# Refining a minibinder against PTS lactose/cellobiose transporter subunit IIA

The target is subunit IIA of a lactose/cellobiose phosphotransferase system (PTS), which couples sugar uptake to phosphorylation in bacteria. The binding site runs along its helices and mixes hydrophobic patches with charged side chains.

Target sequence: MAINFEEISFGIVAMSGEARGLMMEAVQKSKMKLFDEANDLIRQSEDKLIEAEKKHMDAVVEEAQGIKHEFSILFVHAEDQLLTTQTLLLVAREFIELYKRIE

The starting binder, 94 residues in three helices: SVSPSEDAMIRARAGPLKEKHPDPEERYQFTMHVVQSAIAEFKRLHAQALRDLKAAVKANPGMSKEEAKEVYRGLMREAKAALKQYIISLLASQ

Backbone model:
């Protein structure tokens, strides 16, 4: 039974976008010094990325094992969105750690 | 050339850098460089993880789907750890 790459791709794009939205909201809360709310939003963002990663892994592993699927430019876009969003979260965390050492 | 989300993250993270980089344009350019470099690096690391996954599957044709998932998880943990060190290195170089 073949994975529906188009359906997975829409899900990955949606969850990645939600994660980025939560990150931006966390930034606004941090500017207002509402750090508990900001931390909770970052955790929610992390949870959305974990959901997207699971869907993405299912597709990647099937392809690596030789299960054929139709080429999907949407999946290429979804993967790019996911990797970019994962990177943004890691950069944000490392900037926070940097600022702790300076201050 | 950056997405609205990327731009917002860059601007939000530039403030604490003013002690080290007092020129706002330098802070923005440094932060942009870190973000853009990290994105490119993670894409490179992920491409390598995919090549390594395919090699592992080829080397063990009897590998179950669950075993292949575990291989991928391990490769991604390594890729993310490498990305973290890459980002730390960029931040330390300034």
């Amino acid at each position: 039974m073949a994975i529906n790459f188009e359906e997975i791709s829409f899900g990955i794009v949606a969850m990645s976008g939600e994660a980025r939205g939560l990150m931006m909201e966390a930034v606004q809360k941090s500017k207002m010094k509402l750090f508990d709310e900001a931390n909770d939003l970052i955790r929610q963002s992390e949870d959305k990325l974990i959901e997207a990663e699971k869907k993405h892994m299912d597709a990647v592993v099937e392809e690596a094992q030789g299960i054929k699927h139709e080429f999907s430019i949407l999946f290429v876009h979804a993967e790019d969105q996911l990797l970019t969003t994962q990177t943004l979260l890691l950069v944000a965390r490392e900037f926070i750690e940097l600022y702790k050492r300076i201050e | 050339s950056v997405s609205p989300s990327e731009d917002a993250m860059i601007r939000a993270r530039a403030g604490p850098l003013k002690e080290k980089h007092p020129d706002p344009e330098e802070r923005y350019q440094f932060t942009m460089h870190v973000v853009q470099s990290a994105i490119a690096e993670f894409k490179r690391l992920h491409a390598q993880a995919l090549r390594d996954l395919k090699a592992a599957v080829k080397a063990n044709p009897g590998m179950s789907k669950e075993e292949a998932k575990e291989v991928y998880r391990g490769l991604m943990r390594e890729a993310k750890a490498a990305l973290k060190q890459y980002i730390i290195s960029l931040l330390a170089s300034q």

All structures and binding outcomes described here are computational predictions, and none comes from an assay.

## Round 1: Y72→H/I88→T

The Y72→H/I88→T variant is predicted to bind less strongly than the starting design, and is set aside. Both replacements lie in binder helix 3. Y72 rests against target M57 and V60, whereas histidine meets M57 and V61. Threonine nearly loses the contact that I88 makes with target E94, and the salt bridge from binder K65 to target E62 disappears. Both new side chains offer less hydrophobic surface, so either could be responsible.

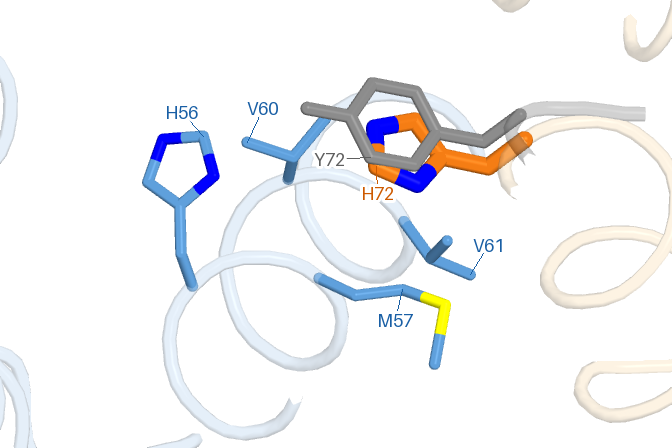
Y72→H beside target H56, M57, V60 and V61, with the old side chain in gray, the new one in orange and target residues in blue. Dashes in these pictures mark polar contacts in a single prediction; only those that persist from model to model count as bonds in the text.

## Round 2: Y72→M

Introduced alone into the starting design, Y72→M loosens predicted binding. Methionine keeps target M57 but gives up V60, and binder A68 leaves target Q65. Since neither histidine nor methionine retains V60, the tyrosine ring may be the better shape for spanning this hydrophobic patch. Y72 stays.

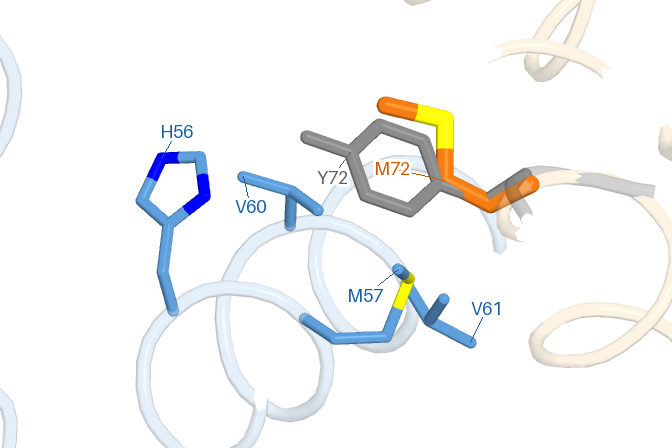
Y72→M with target H56, M57, V60 and V61.

## Round 3: L50→I

With L50→I, the binder's computed affinity is essentially preserved. This helix 2 position sits against target V60 with either side chain, and binder L83 adds a contact with target T87. The spot seems to accept either branching pattern in a hydrophobic residue of this size. Without a clear gain, leucine remains.

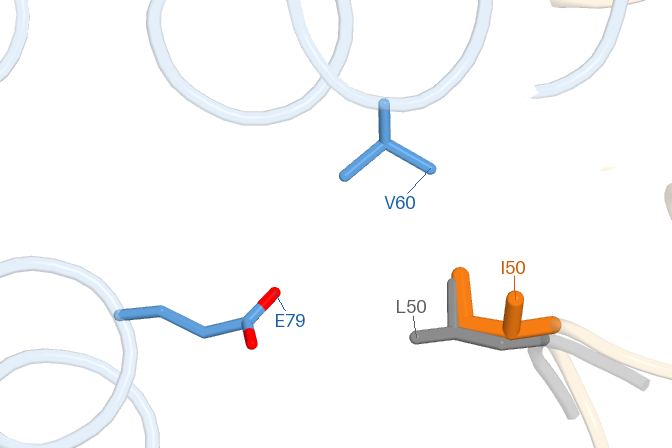
L50→I near target V60 and E79.

## Round 4: L17→M

The modelled interaction of the L17→M variant keeps about the strength of the starting design. In helix 1, L17 touches target F95 and Y99, while methionine touches only F95. Nonpolar contact with the F95 ring may be enough at this position. The replacement is not carried forward.

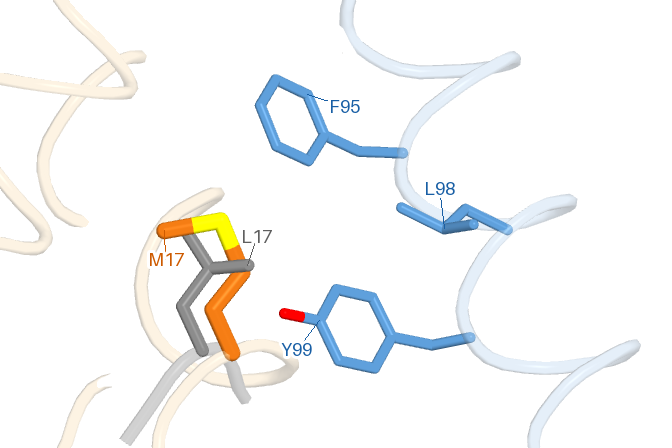
L17→M beside target F95, L98 and Y99.

## Round 5: P16→L

Built into the starting design, P16→L tightens predicted binding, giving a new best design so far. P16 in helix 1 lies against target Y99, yet leucine makes no lasting contact with the target. Instead the pose shifts: binder D7 forms a salt bridge with target R101, and binder I10 meets target E97 and L98. Binder A12, R13 and H46 let go of target V27, F95 and E79, respectively.

Proline lacks the backbone amide hydrogen that a regular helix needs, so removing it may help by changing how helix 1 lies.

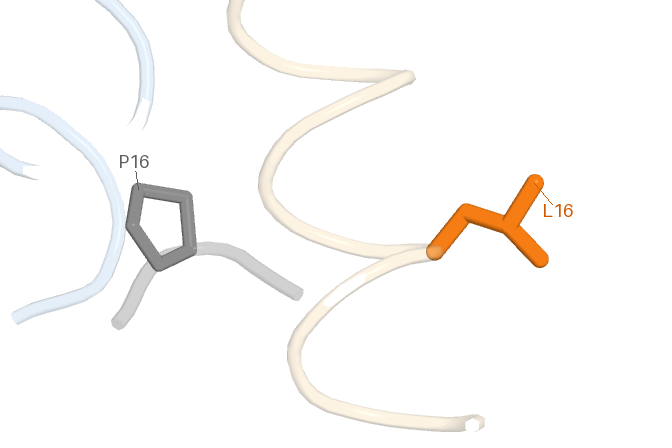
P16→L, with the old binder laid onto the new pose and no target residue close enough to draw.

## Round 6: R73→Q

When R73→Q is added to the P16→L design, expected affinity holds about level. Arginine and glutamine both reach from helix 3 to target M57, suggesting that this contact does not need a positive charge. The best design so far is unchanged.

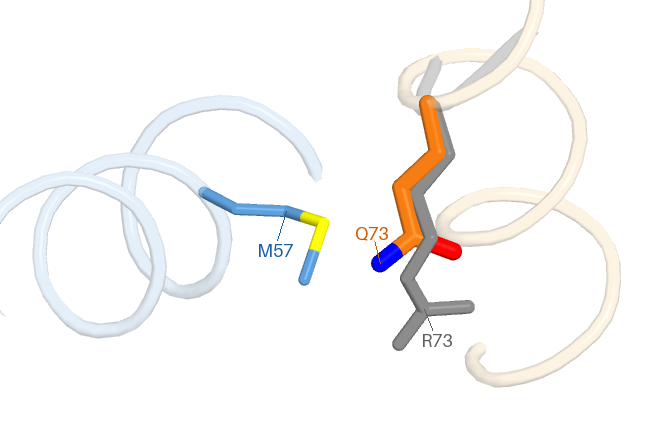
R73→Q next to target M57.

## Round 7: R73→V

The R73→V variant roughly matches the predicted strength of the best design so far. Even short, branched valine maintains the contact with target M57. With charged, polar and hydrophobic residues faring alike, position 73 looks permissive. Arginine is retained.

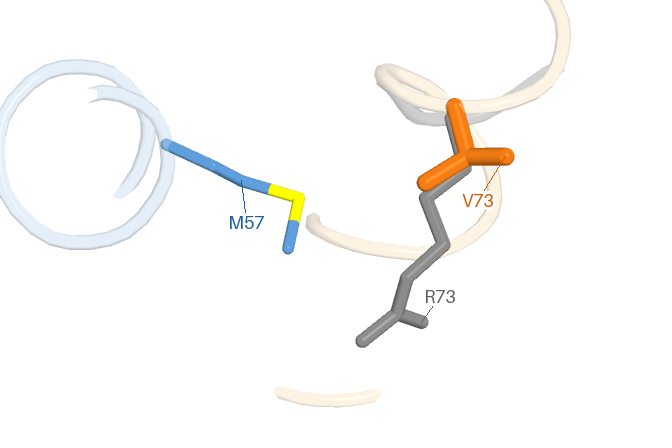
R73→V next to target M57.

## Round 8: A14→I

Placed in the best design so far, A14→I loosens modelled binding and is dropped. A14 in helix 1 nestles against target L98 and R101, while isoleucine finds no stable partner. Binder D7 and I10 lose the contacts they gained in round 5, while binder R13, L16 and L91 pick up target F95, Y99 and E94, respectively.

This exchange does not by itself explain the decline. One possibility is that a bulky, β-branched side chain suits this stretch of helix poorly.

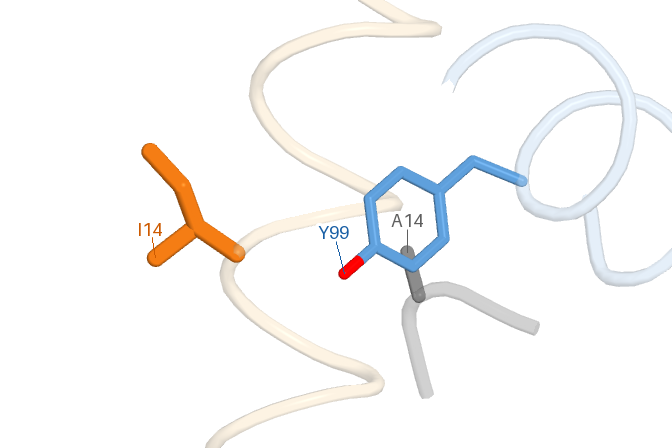
A14→I with target Y99, the old binder laid onto the new pose.

## Round 9: A14→D/M32→K

With A14→D/M32→K, predicted affinity climbs, and both replacements join P16→L in the best design so far. Aspartate gives up alanine's contacts with target L98 and R101, and position 32 in helix 2 has no persistent target contact before or after.

Helix 1 changes partners. Binder D7 and I10 release target R101, E97 and L98, while binder S5 hydrogen-bonds to target R20, and binder A8 and M9 settle against target M24 and M23. This new seating may underlie the gain, but the credit cannot be assigned to either replacement.

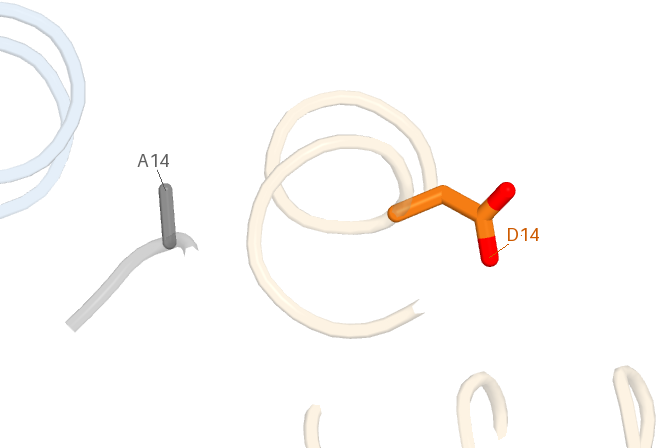
A14→D, with the old binder laid onto the new pose and no target residue near enough to show.

## Round 10: V35→H/I87→R

The V35→H/I87→R variant loses computed strength against the best design so far and is not kept. In helix 2, V35 only grazes target L88 and V91, and histidine makes fuller contact with L88. In helix 3, I87 lies against target L90, V91 and E94, which arginine trades for a salt bridge with E94. Helix 1 also readjusts, losing its hydrogen bond to target R20.

The charge pair may not repay the lost hydrophobic packing, although the histidine could also contribute.

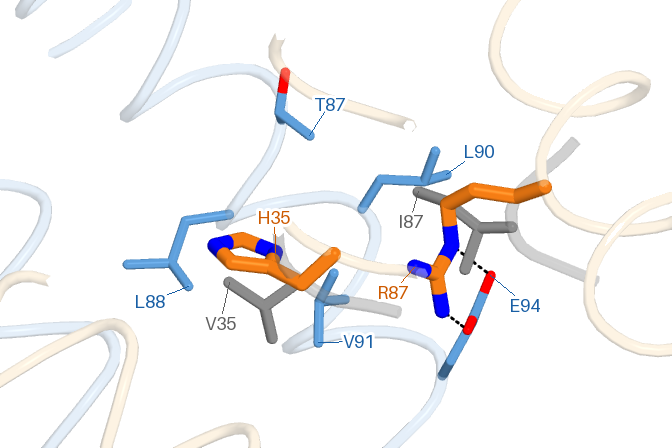
V35→H and I87→R among target T87, L88, L90, V91 and E94.

## Round 11: L16→F/A38→V

Introduced together, L16→F/A38→V loosen predicted binding sharply. In the pose adopted since round 9, binder L16 contacts target F95, L98, Y99 and I102, of which phenylalanine keeps only L98. In helix 2, A38 skims target T87 and V91, whereas valine presses on T87. Binder M9 loses target M24 and L88, and binder A12 loses target V27.

Added bulk at either position could be unseating helix 1. The pair is discarded.

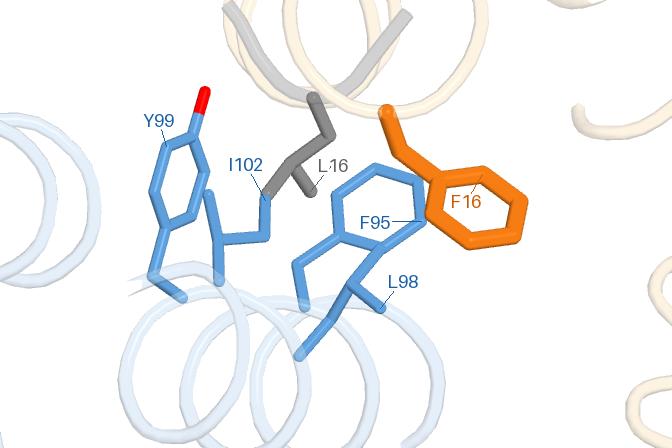
L16→F with target F95, L98, Y99 and I102.

## Round 12: L83→G

With L83→G, the binder's modelled affinity is about the same. Binder L83 in helix 3 touches target T87 and L90, while glycine scarcely reaches L90. New contacts from binder F42, K43 and K84 to target T87, L83 and E94, respectively, may compensate. The leucine appears dispensable, but it stays because removing it brings no clear gain.

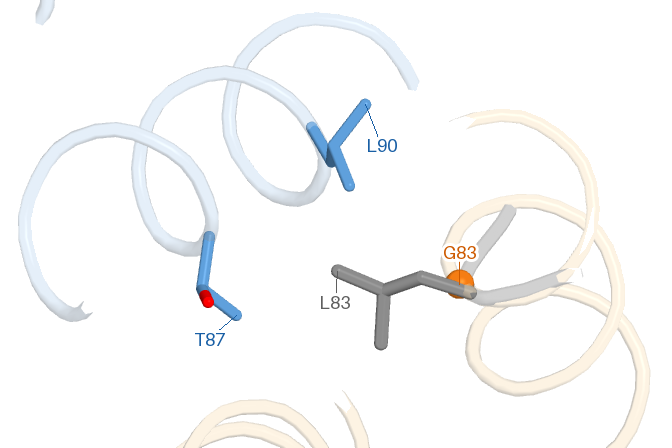
L83→G near target T87 and L90.

## Round 13: R13→L

The interaction of the R13→L variant gains predicted strength over the best design so far, and the replacement is carried forward. Arginine in helix 1 touches target F95, while leucine contacts both A92 and F95. Binder A12 gains target M24 and a backbone hydrogen bond to target K31, and binder L16 reaches target V27. In exchange, binder A8 leaves target M24, and binder M9 leaves target V91 and A92.

Leucine probably suits this nonpolar patch because it can cover it without bringing along a charge that needs water.

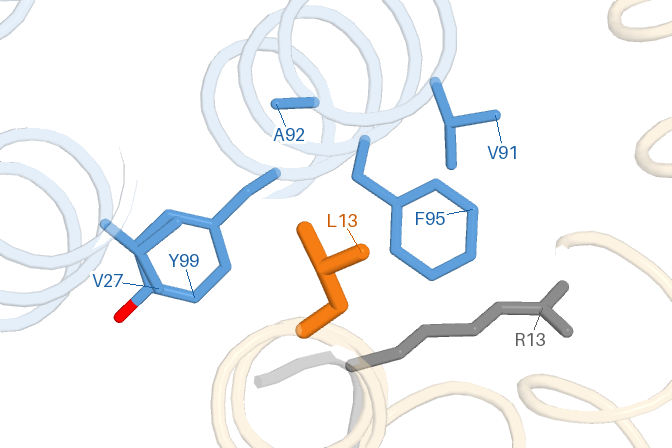
R13→L among target V27, V91, A92, F95 and Y99.

## Round 14: G15→D

Added to the design that now carries L13, G15→D leaves computed binding about where it was. Glycine in helix 1 just brushes target K31. Aspartate lies against that lysine and forms a salt bridge, but the backbone hydrogen bond from binder A12 to K31 is lost. One polar interaction may simply substitute for another, and G15 is kept.

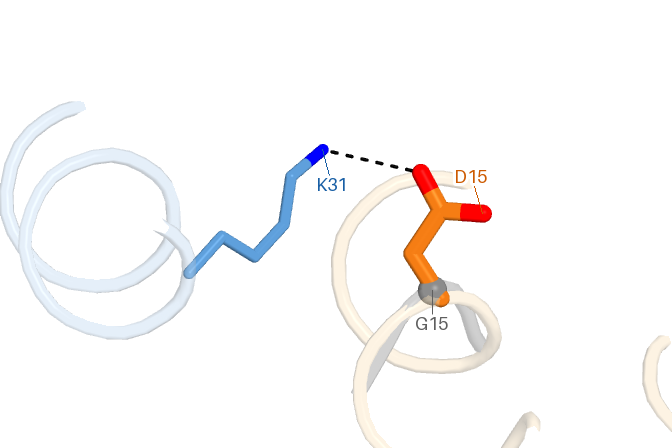
G15→D beside target K31.

## Round 15: L16→F

When L16→F is made alone, expected affinity is roughly preserved. Phenylalanine keeps leucine's contacts with target V27, K31, F95, I96 and Y99 and adds S30, while binder E19 loses target I102. Leucine stays.

The ring evidently fits the present model, which casts suspicion on A38→V in round 11. However, R13→L has since altered the surroundings of position 16, so the comparison does not settle the cause.

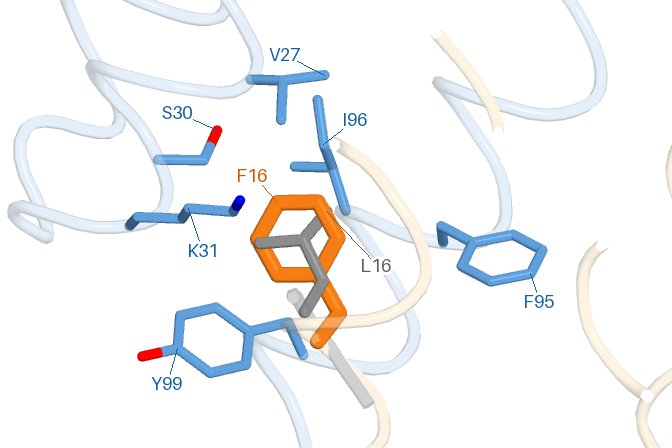
L16→F among target V27, S30, K31, F95, I96 and Y99.

## Round 16: L17→F/T31→V

The L17→F/T31→V variant is predicted to lose strength against the best design so far, and is set aside. Binder positions 17 in helix 1 and 31 in helix 2 both keep target F95, and phenylalanine adds L98. Their neighbours rearrange: binder L13 trades target A92 for V27, binder L16 trades target V27 and K31 for L98, and binder G15 gains a backbone hydrogen bond to target Y99.

Crowding around F95 may displace helix 1, but the effects of the larger ring and the lost threonine hydroxyl cannot be separated.

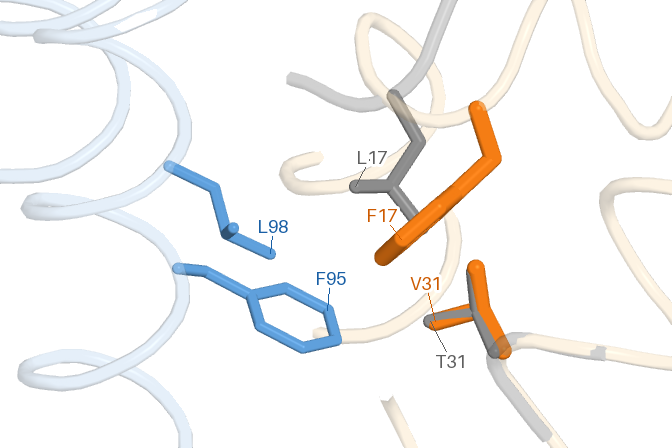
L17→F and T31→V beside target F95 and L98.

## The final design: R13→L/A14→D/P16→L/M32→K

The best design overall is the one from round 13. It is predicted to bind far better than the starting design, and its interface is modelled with confidence.

Final sequence: SVSPSEDAMIRALDGLLKEKHPDPEERYQFTKHVVQSAIAEFKRLHAQALRDLKAAVKANPGMSKEEAKEVYRGLMREAKAALKQYIISLLASQ

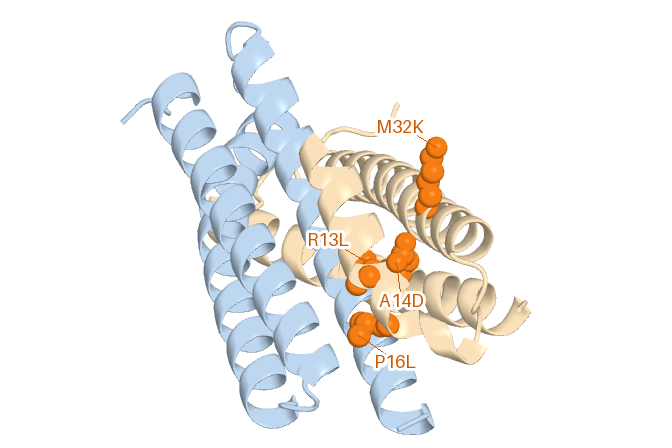
The final complex, with the target in pale blue, the binder in pale orange and side chains that differ from the start as orange spheres.

## What this target wants from a binder

The predictions favor a hydrophobic face on binder helix 1: M9 against target M23, M24 and L88, L13 against A92 and F95, and leucine or phenylalanine at 16 against V27, F95, I96 and Y99. Hydrogen bonds to target R20 and K31 flank this face. Binder D14 and K32 are favored as a pair, though neither holds the target directly.

On the other binder helices, the models favor keeping Y72 across target M57 and V60, and probably a hydrophobic residue at 87 against target L90 and V91. Binder K43, K65, K69 and K80 pair with target D80, E62, D58 and E53, though no round tests these lysines. Binder positions 15, 50, 73 and 83 tolerate the replacements tried.

The predictions argue against proline at 16, arginine at 13, isoleucine at 14 and methionine at 72. They also disfavor Y72→H/I88→T, V35→H/I87→R, L16→F/A38→V and L17→F/T31→V as pairs. An added salt bridge or a larger side chain does not ensure better predicted binding, and every gain here comes with a change in how helix 1 meets the target.